Nanobody design against an XRE family transcriptional regulator

The target is an XRE family transcriptional regulator from Bacilli, possibly just one domain of it. Its site combines helical surface with neighboring loops, offering hydrophobic side chains, charged groups and exposed backbone. All structures and outcomes here are computed, so even a believable effect on binding remains an unmeasured prediction.

Target sequence: MLRITLAAARVNVGMKQEEAAEALSAILGEKVTRQKVAYYEQHPDDTPIKFANAFSKIYNISRDNIFFNCESTLSYTIKNRREVS

Starting nanobody: QVQLVESGGGLVRTGGSLRLSCAASGSGLSNLWMKWYRQAPGLQREWIATIFSSGRTRYASSVEGRFTGSRENEETVYLYLNNLEPEDTAVYYCEVLDLSEAEYYWGQGTQVTVSS

Predicted complex (target, then binder):
């Protein structure tokens, strides 16, 4: 099953991060900032189920086709994870 | 459920203009992002424009300056295609993201053919 990154999924539907945040805010009924979208794009393994489902809806793609899992990210998590706090 | 009706496609000569329309119908809808895509034979579907629920617009670089989107009301948008070139020949699709229902809806598409 082919998987793509969150950023690729967003670009495929023609959204900027600000627009994704706006759509997520509407879907979830809570404020979502562009920074939060950027954070999950950089740290997909930190994405809560609620957000994973919302991303799937606004990007019109199955959650199973978006890379959220750390199967190949043990190296990614150790070497490439960006500090956010 | 939302139903979409696209219209305005046709055959035009190079340099010509068309106006496409997309009308959504169904239950009362107030938070629709209406998007235009096109697909030429043998190519991938290409996003070309978004008309946000506010009426704000954004365009792909391939069409910016030639295509103009506008929102007539909450359910109807237009796409004005100006200075058409043979490369603009495609089926043009209206897609609606209904943010109130978290649903996508698609039209059947309208053919635009630009002859030299």

Numbering runs sequentially along each chain, without an antibody scheme. The site spans target residues in the stretches Asn12 to Ile27 and Lys57 to Asn60. Every replacement is made in the nanobody, and each variant is compared with the working design, the best one so far.

Problem. What does Ser30→Thr do in CDR1?

Solution. The variant ranks about the same, and serine stays. Neither residue makes steady contact with the target, so the added methyl group apparently has little to affect.

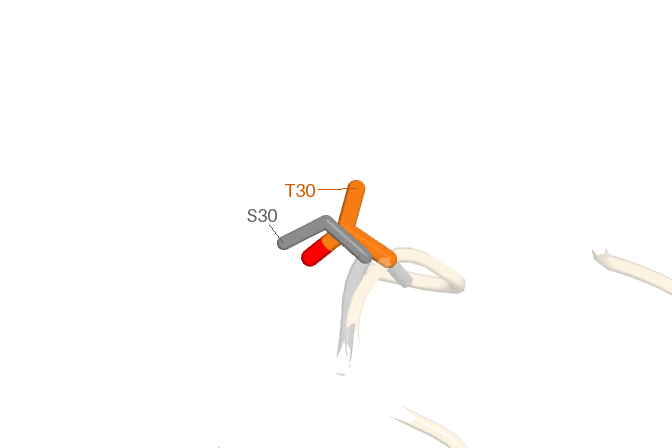
Ser30→Thr, with no target residue near enough to draw; close-ups show the old side chain in gray, the new in orange and target residues in blue. In every panel, a dashed line is a polar contact in that particular model; only those that persist from model to model count as bonds in the text.

Problem. How does Ala102→Leu in CDR3 fare?

Solution. It ranks far lower. Alanine rests against target Ile27 and Lys57, whereas the leucine variant cannot be placed reliably on the target. The space probably suits only a small side chain.

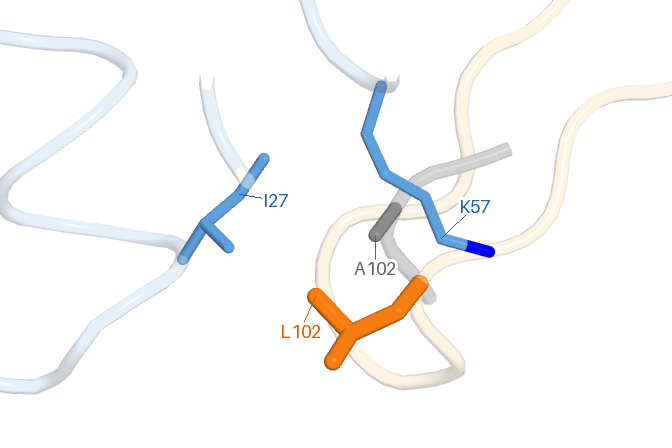
Ala102→Leu with target Ile27 and Lys57.

Problem. What follows from Leu97→Pro in CDR3?

Solution. The design ranks much lower, and its binding mode becomes uncertain. Leucine only grazes target Met15 and Ile58, but proline also restricts the backbone and removes its amide hydrogen, which could distort the loop.

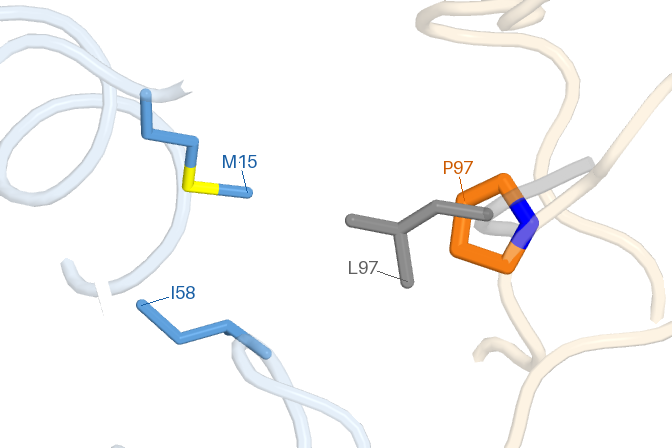
Leu97→Pro overlaid on the earlier pose, with target Met15 and Ile58.

Problem. What is the effect of Asn31→Arg in CDR1?

Solution. This variant ranks far lower. Asparagine just brushes target Ala26, and with arginine no dependable complex emerges. A long, charged side chain may fit poorly here, though so faint a contact hardly explains the drop.

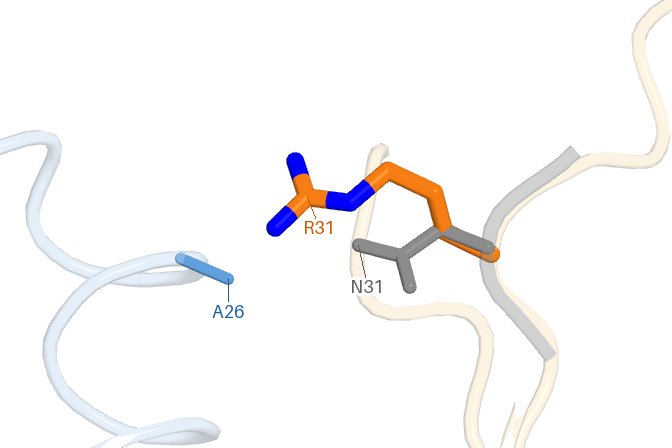
Asn31→Arg with target Ala26.

Problem. How does Leu32→Val in CDR1 compare?

Solution. It ranks higher and joins the working design. Neither residue holds a contact with the target. Elsewhere, nanobody Trp47 gains packing against target Val13, while nanobody Arg56 loses its salt bridge to target Glu22. The benefit is presumably indirect, perhaps through how the smaller side chain seats CDR1.

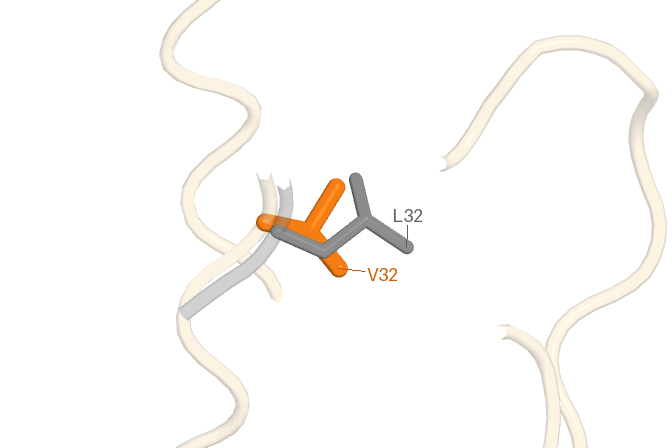
Leu32→Val, with no target residue near enough to draw.

Problem. What happens with Tyr104→Asn in CDR3?

Solution. The variant ranks higher, so Asn104 is carried forward. Tyrosine lay against target Ile58 and Asn60 and hydrogen-bonded to the Ile58 backbone; asparagine instead hydrogen-bonds to Asn60. Nanobody Leu97 now packs against target Ile58, nanobody Trp106 meets target Asn60, and nanobody Glu103 forms a salt bridge with target Lys57, which nanobody Ala102 no longer touches. A compact polar residue seems to let its neighbors settle closer.

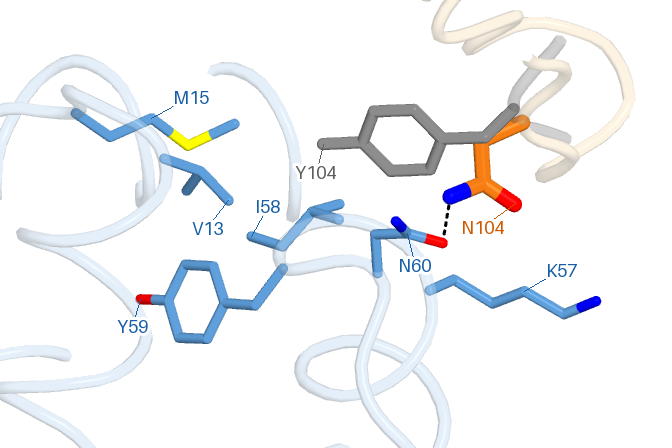
Tyr104→Asn with nearby target residues, including Lys57, Ile58 and Asn60.

Problem. Where does Arg58→Trp in CDR2 leave the design?

Solution. It ranks far lower, without a trustworthy pose. Despite the nearby positive charge of target Lys16, arginine packs against that residue and target Glu19, forms a salt bridge with Glu19 and hydrogen-bonds to the target's Gly14 backbone. A rigid, uncharged ring is unlikely to reproduce this network.

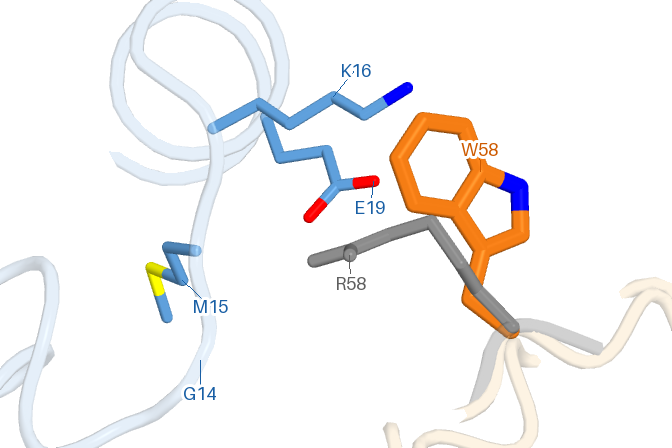
Arg58→Trp overlaid on the earlier pose, with target Gly14, Met15, Lys16 and Glu19.

Problem. What comes of Leu99→Phe in CDR3?

Solution. Phenylalanine ranks much lower and leaves the docking unresolved. Leucine covers a hydrophobic helical patch made of target Ala23, Ala26 and Ile27. Both side chains are nonpolar, so the larger, flat ring is probably the wrong shape.

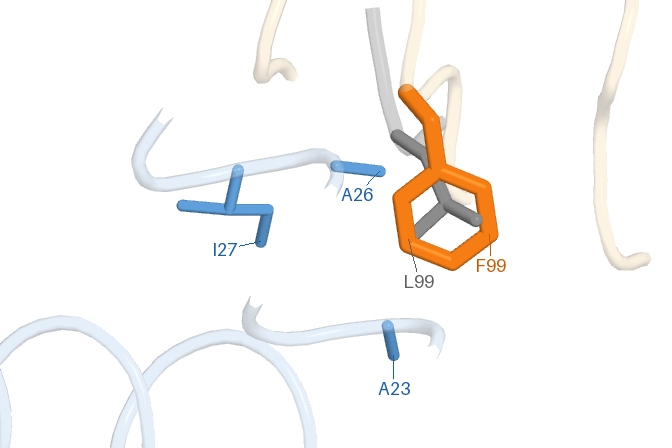
Leu99→Phe with target Ala23, Ala26 and Ile27.

Problem. How does Asn104→Gly in CDR3 perform?

Solution. It ranks far lower, and no convincing complex is predicted. Glycine removes the side chain that hydrogen-bonds to target Asn60 and may loosen the loop. Since tyrosine and asparagine both reach the target, having a side chain here appears to matter.

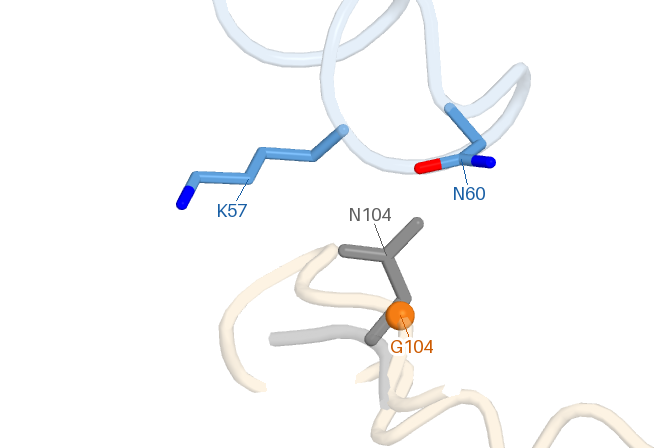
Asn104→Gly overlaid on the earlier pose, with target Lys57 and Asn60.

Problem. What does Arg58→Met do in CDR2?

Solution. This design ranks far lower, with its placement in doubt. Methionine is long and flexible but cannot supply arginine's salt bridge to target Glu19 or its hydrogen bond to target Gly14. Together with the tryptophan result, this suggests that the charged tip is essential.

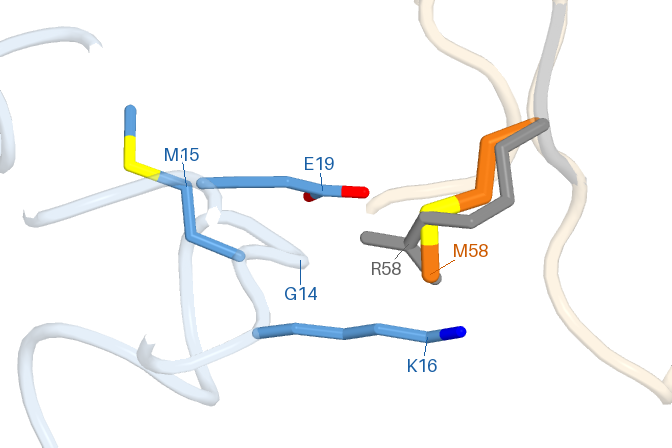
Arg58→Met overlaid on the earlier pose, with target Gly14, Met15, Lys16 and Glu19.

Problem. What is the result of Ala102→Trp in CDR3?

Solution. Tryptophan ranks far lower. Alanine's contact with target Ile27 gives way to an ill-defined complex. As with leucine, crowding is the likely cause.

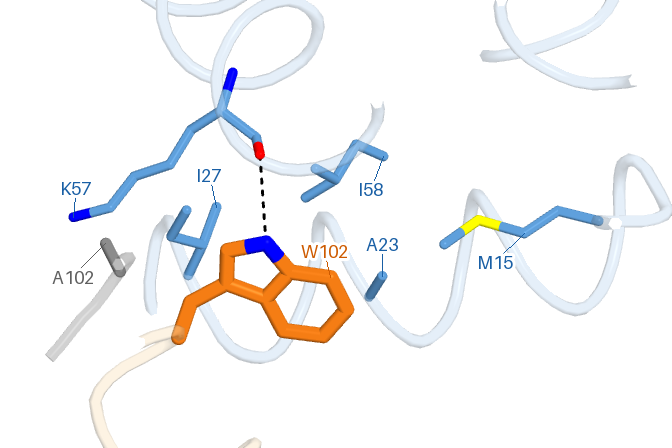
Ala102→Trp with nearby target residues, including Ile27, Lys57 and Ile58.

Problem. How does Trp33→Ile in CDR1 turn out?

Solution. The variant ranks much lower and finds no reliable position on the target. Tryptophan spreads across target Met15, Glu19, Glu22 and Ala23, a surface that isoleucine is probably too small to cover.

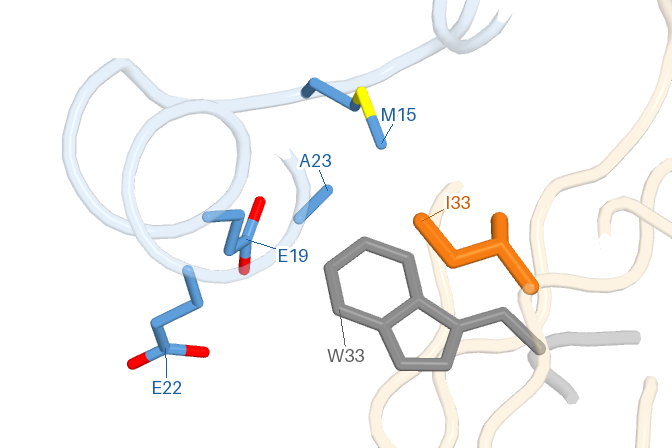
Trp33→Ile with target Met15, Glu19, Glu22 and Ala23.

Problem. What follows from Glu95→His at the base of CDR3?

Solution. It ranks far higher and becomes the working design. Glutamate only skims target Asn60, and histidine has no steady target contact. Nanobody Asn104 trades its hydrogen bond with target Asn60 for one with the target's Lys57 backbone, and nanobody Arg56 picks up a salt bridge to target Glu19, also seen in the starting design. Removing a negative charge may help the loop settle, but the contacts do not fully explain so large a gain.

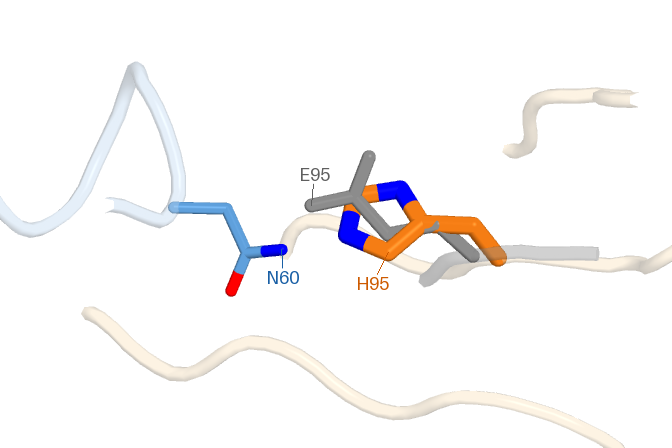
Glu95→His with target Asn60.

Problem. How does Trp33→Leu in CDR1 compare?

Solution. Leucine ranks far lower. Tryptophan's broad contact with target Met15, Glu19, Glu22 and Ala23 is replaced by an uncertain pose. Isoleucine behaves likewise, so hydrophobicity seems insufficient without the wide ring.

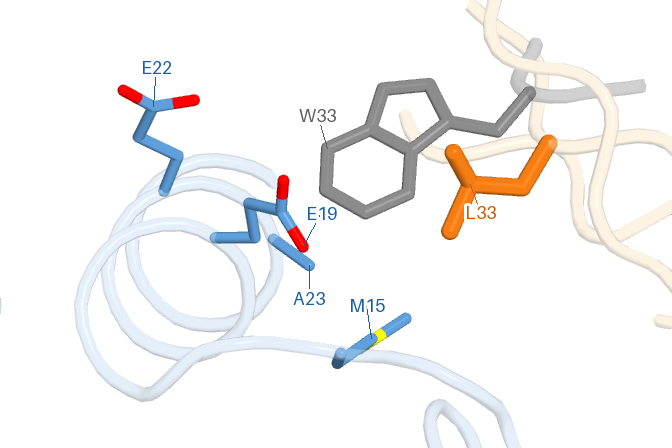
Trp33→Leu with target Met15, Glu19, Glu22 and Ala23.

Problem. What happens with Leu97→Tyr in CDR3?

Solution. The design ranks much lower and lacks a credible docking. Leucine by now sits against target Ile58, where tyrosine may be too bulky. With proline also disfavored, the position appears to need a medium aliphatic side chain on an unrestricted backbone.

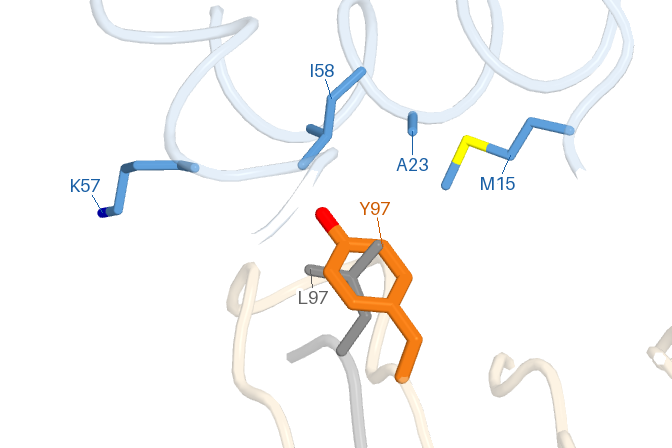
Leu97→Tyr with target Met15, Ala23, Lys57 and Ile58.

Problem. What is the effect of Ala102→Met in CDR3?

Solution. It ranks far lower. Methionine still touches target Ile27, as alanine does, but nanobody Leu99 loses its contact with that residue and nanobody Glu103 loses its salt bridge to target Lys57. Even a flexible side chain seems to displace its neighbors, consistent with the crowding inferred for leucine and tryptophan.

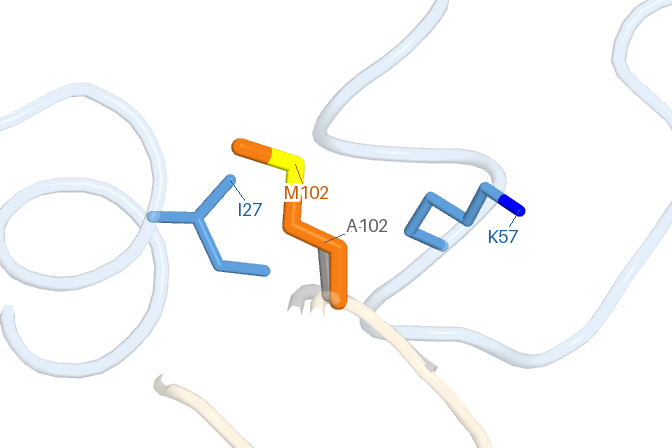
Ala102→Met with target Ile27 and Lys57.

Problem. How does Leu99→Asp in CDR3 fare?

Solution. Aspartate ranks far lower, with no well-defined complex. It would put a charge where leucine meets nonpolar target Ala23, Ala26 and Ile27. Taken with phenylalanine, this implies that both shape and hydrophobicity count.

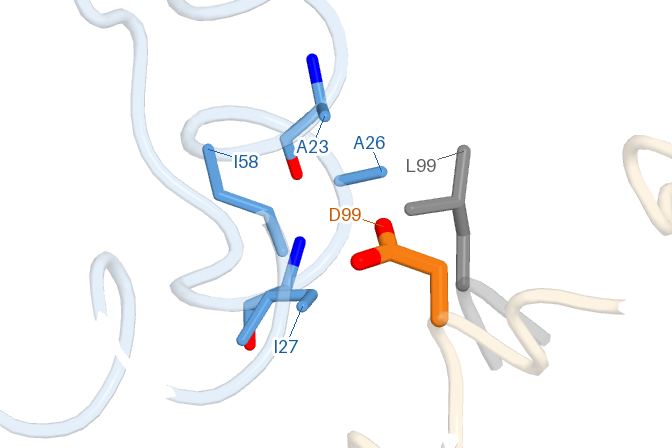
Leu99→Asp overlaid on the earlier pose, with target Ala23, Ala26, Ile27 and Ile58.

Problem. What comes of Arg56→Ile in CDR2?

Solution. The variant ranks much lower. Arginine forms a salt bridge with target Glu19, while isoleucine makes no lasting target contact. Losing that charge pair is the likely cost.

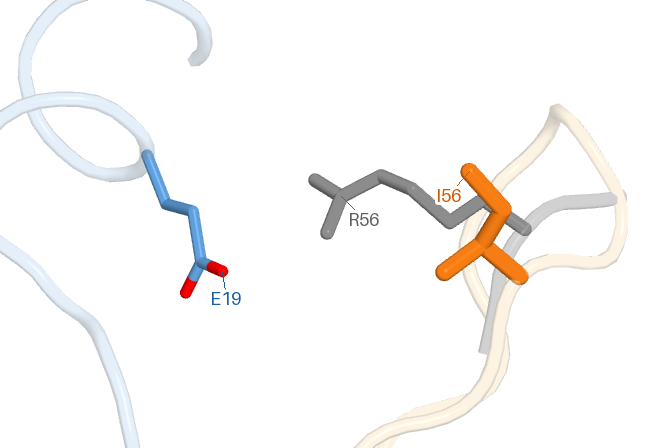
Arg56→Ile with target Glu19.

The best design overall carries Leu32→Val/Tyr104→Asn/Glu95→His. It ranks far higher than the start, and its interface is predicted with confidence.

Final nanobody: QVQLVESGGGLVRTGGSLRLSCAASGSGLSNVWMKWYRQAPGLQREWIATIFSSGRTRYASSVEGRFTGSRENEETVYLYLNNLEPEDTAVYYCHVLDLSEAENYWGQGTQVTVSS

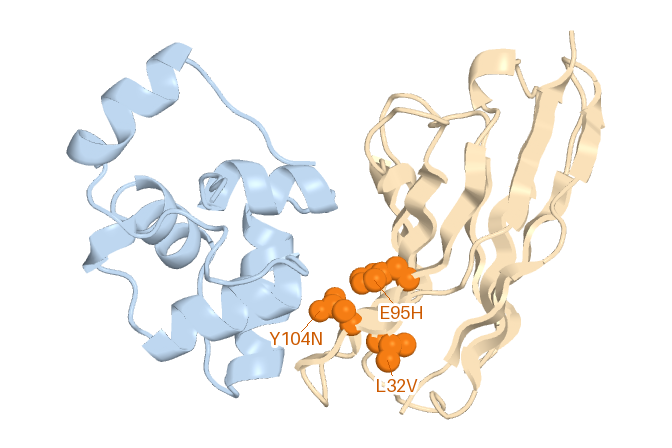
The final complex, with the target in pale blue, the nanobody in pale orange and the side chains that differ from the start as orange spheres.

The predictions favor a binder that meets target Glu19 with positive charge, through arginines at nanobody positions 56 and 58, the latter also bonding to the target's Gly14 backbone. They favor the broad ring of nanobody Trp33 over the adjacent helix, leucine at 99 on the target's Ala23, Ala26 and Ile27 patch, leucine at 97 against target Ile58, and a small alanine at 102.

Near target Lys57 and Asn60, the preferred arrangement is a compact, polar nanobody Asn104, with Glu103 supplying a salt bridge. Nanobody Lys35, Trp47, Phe52 and Trp106 also make contacts, although they, like Glu103, are untested by replacement. Val32 and His95 in the nanobody appear to help indirectly.

The predictions argue against uncharged replacements at nanobody positions 56 and 58, smaller aliphatic residues at 33, added bulk at 97, 99 or 102, proline at 97, aspartate at 99, glycine at 104 and arginine at 31.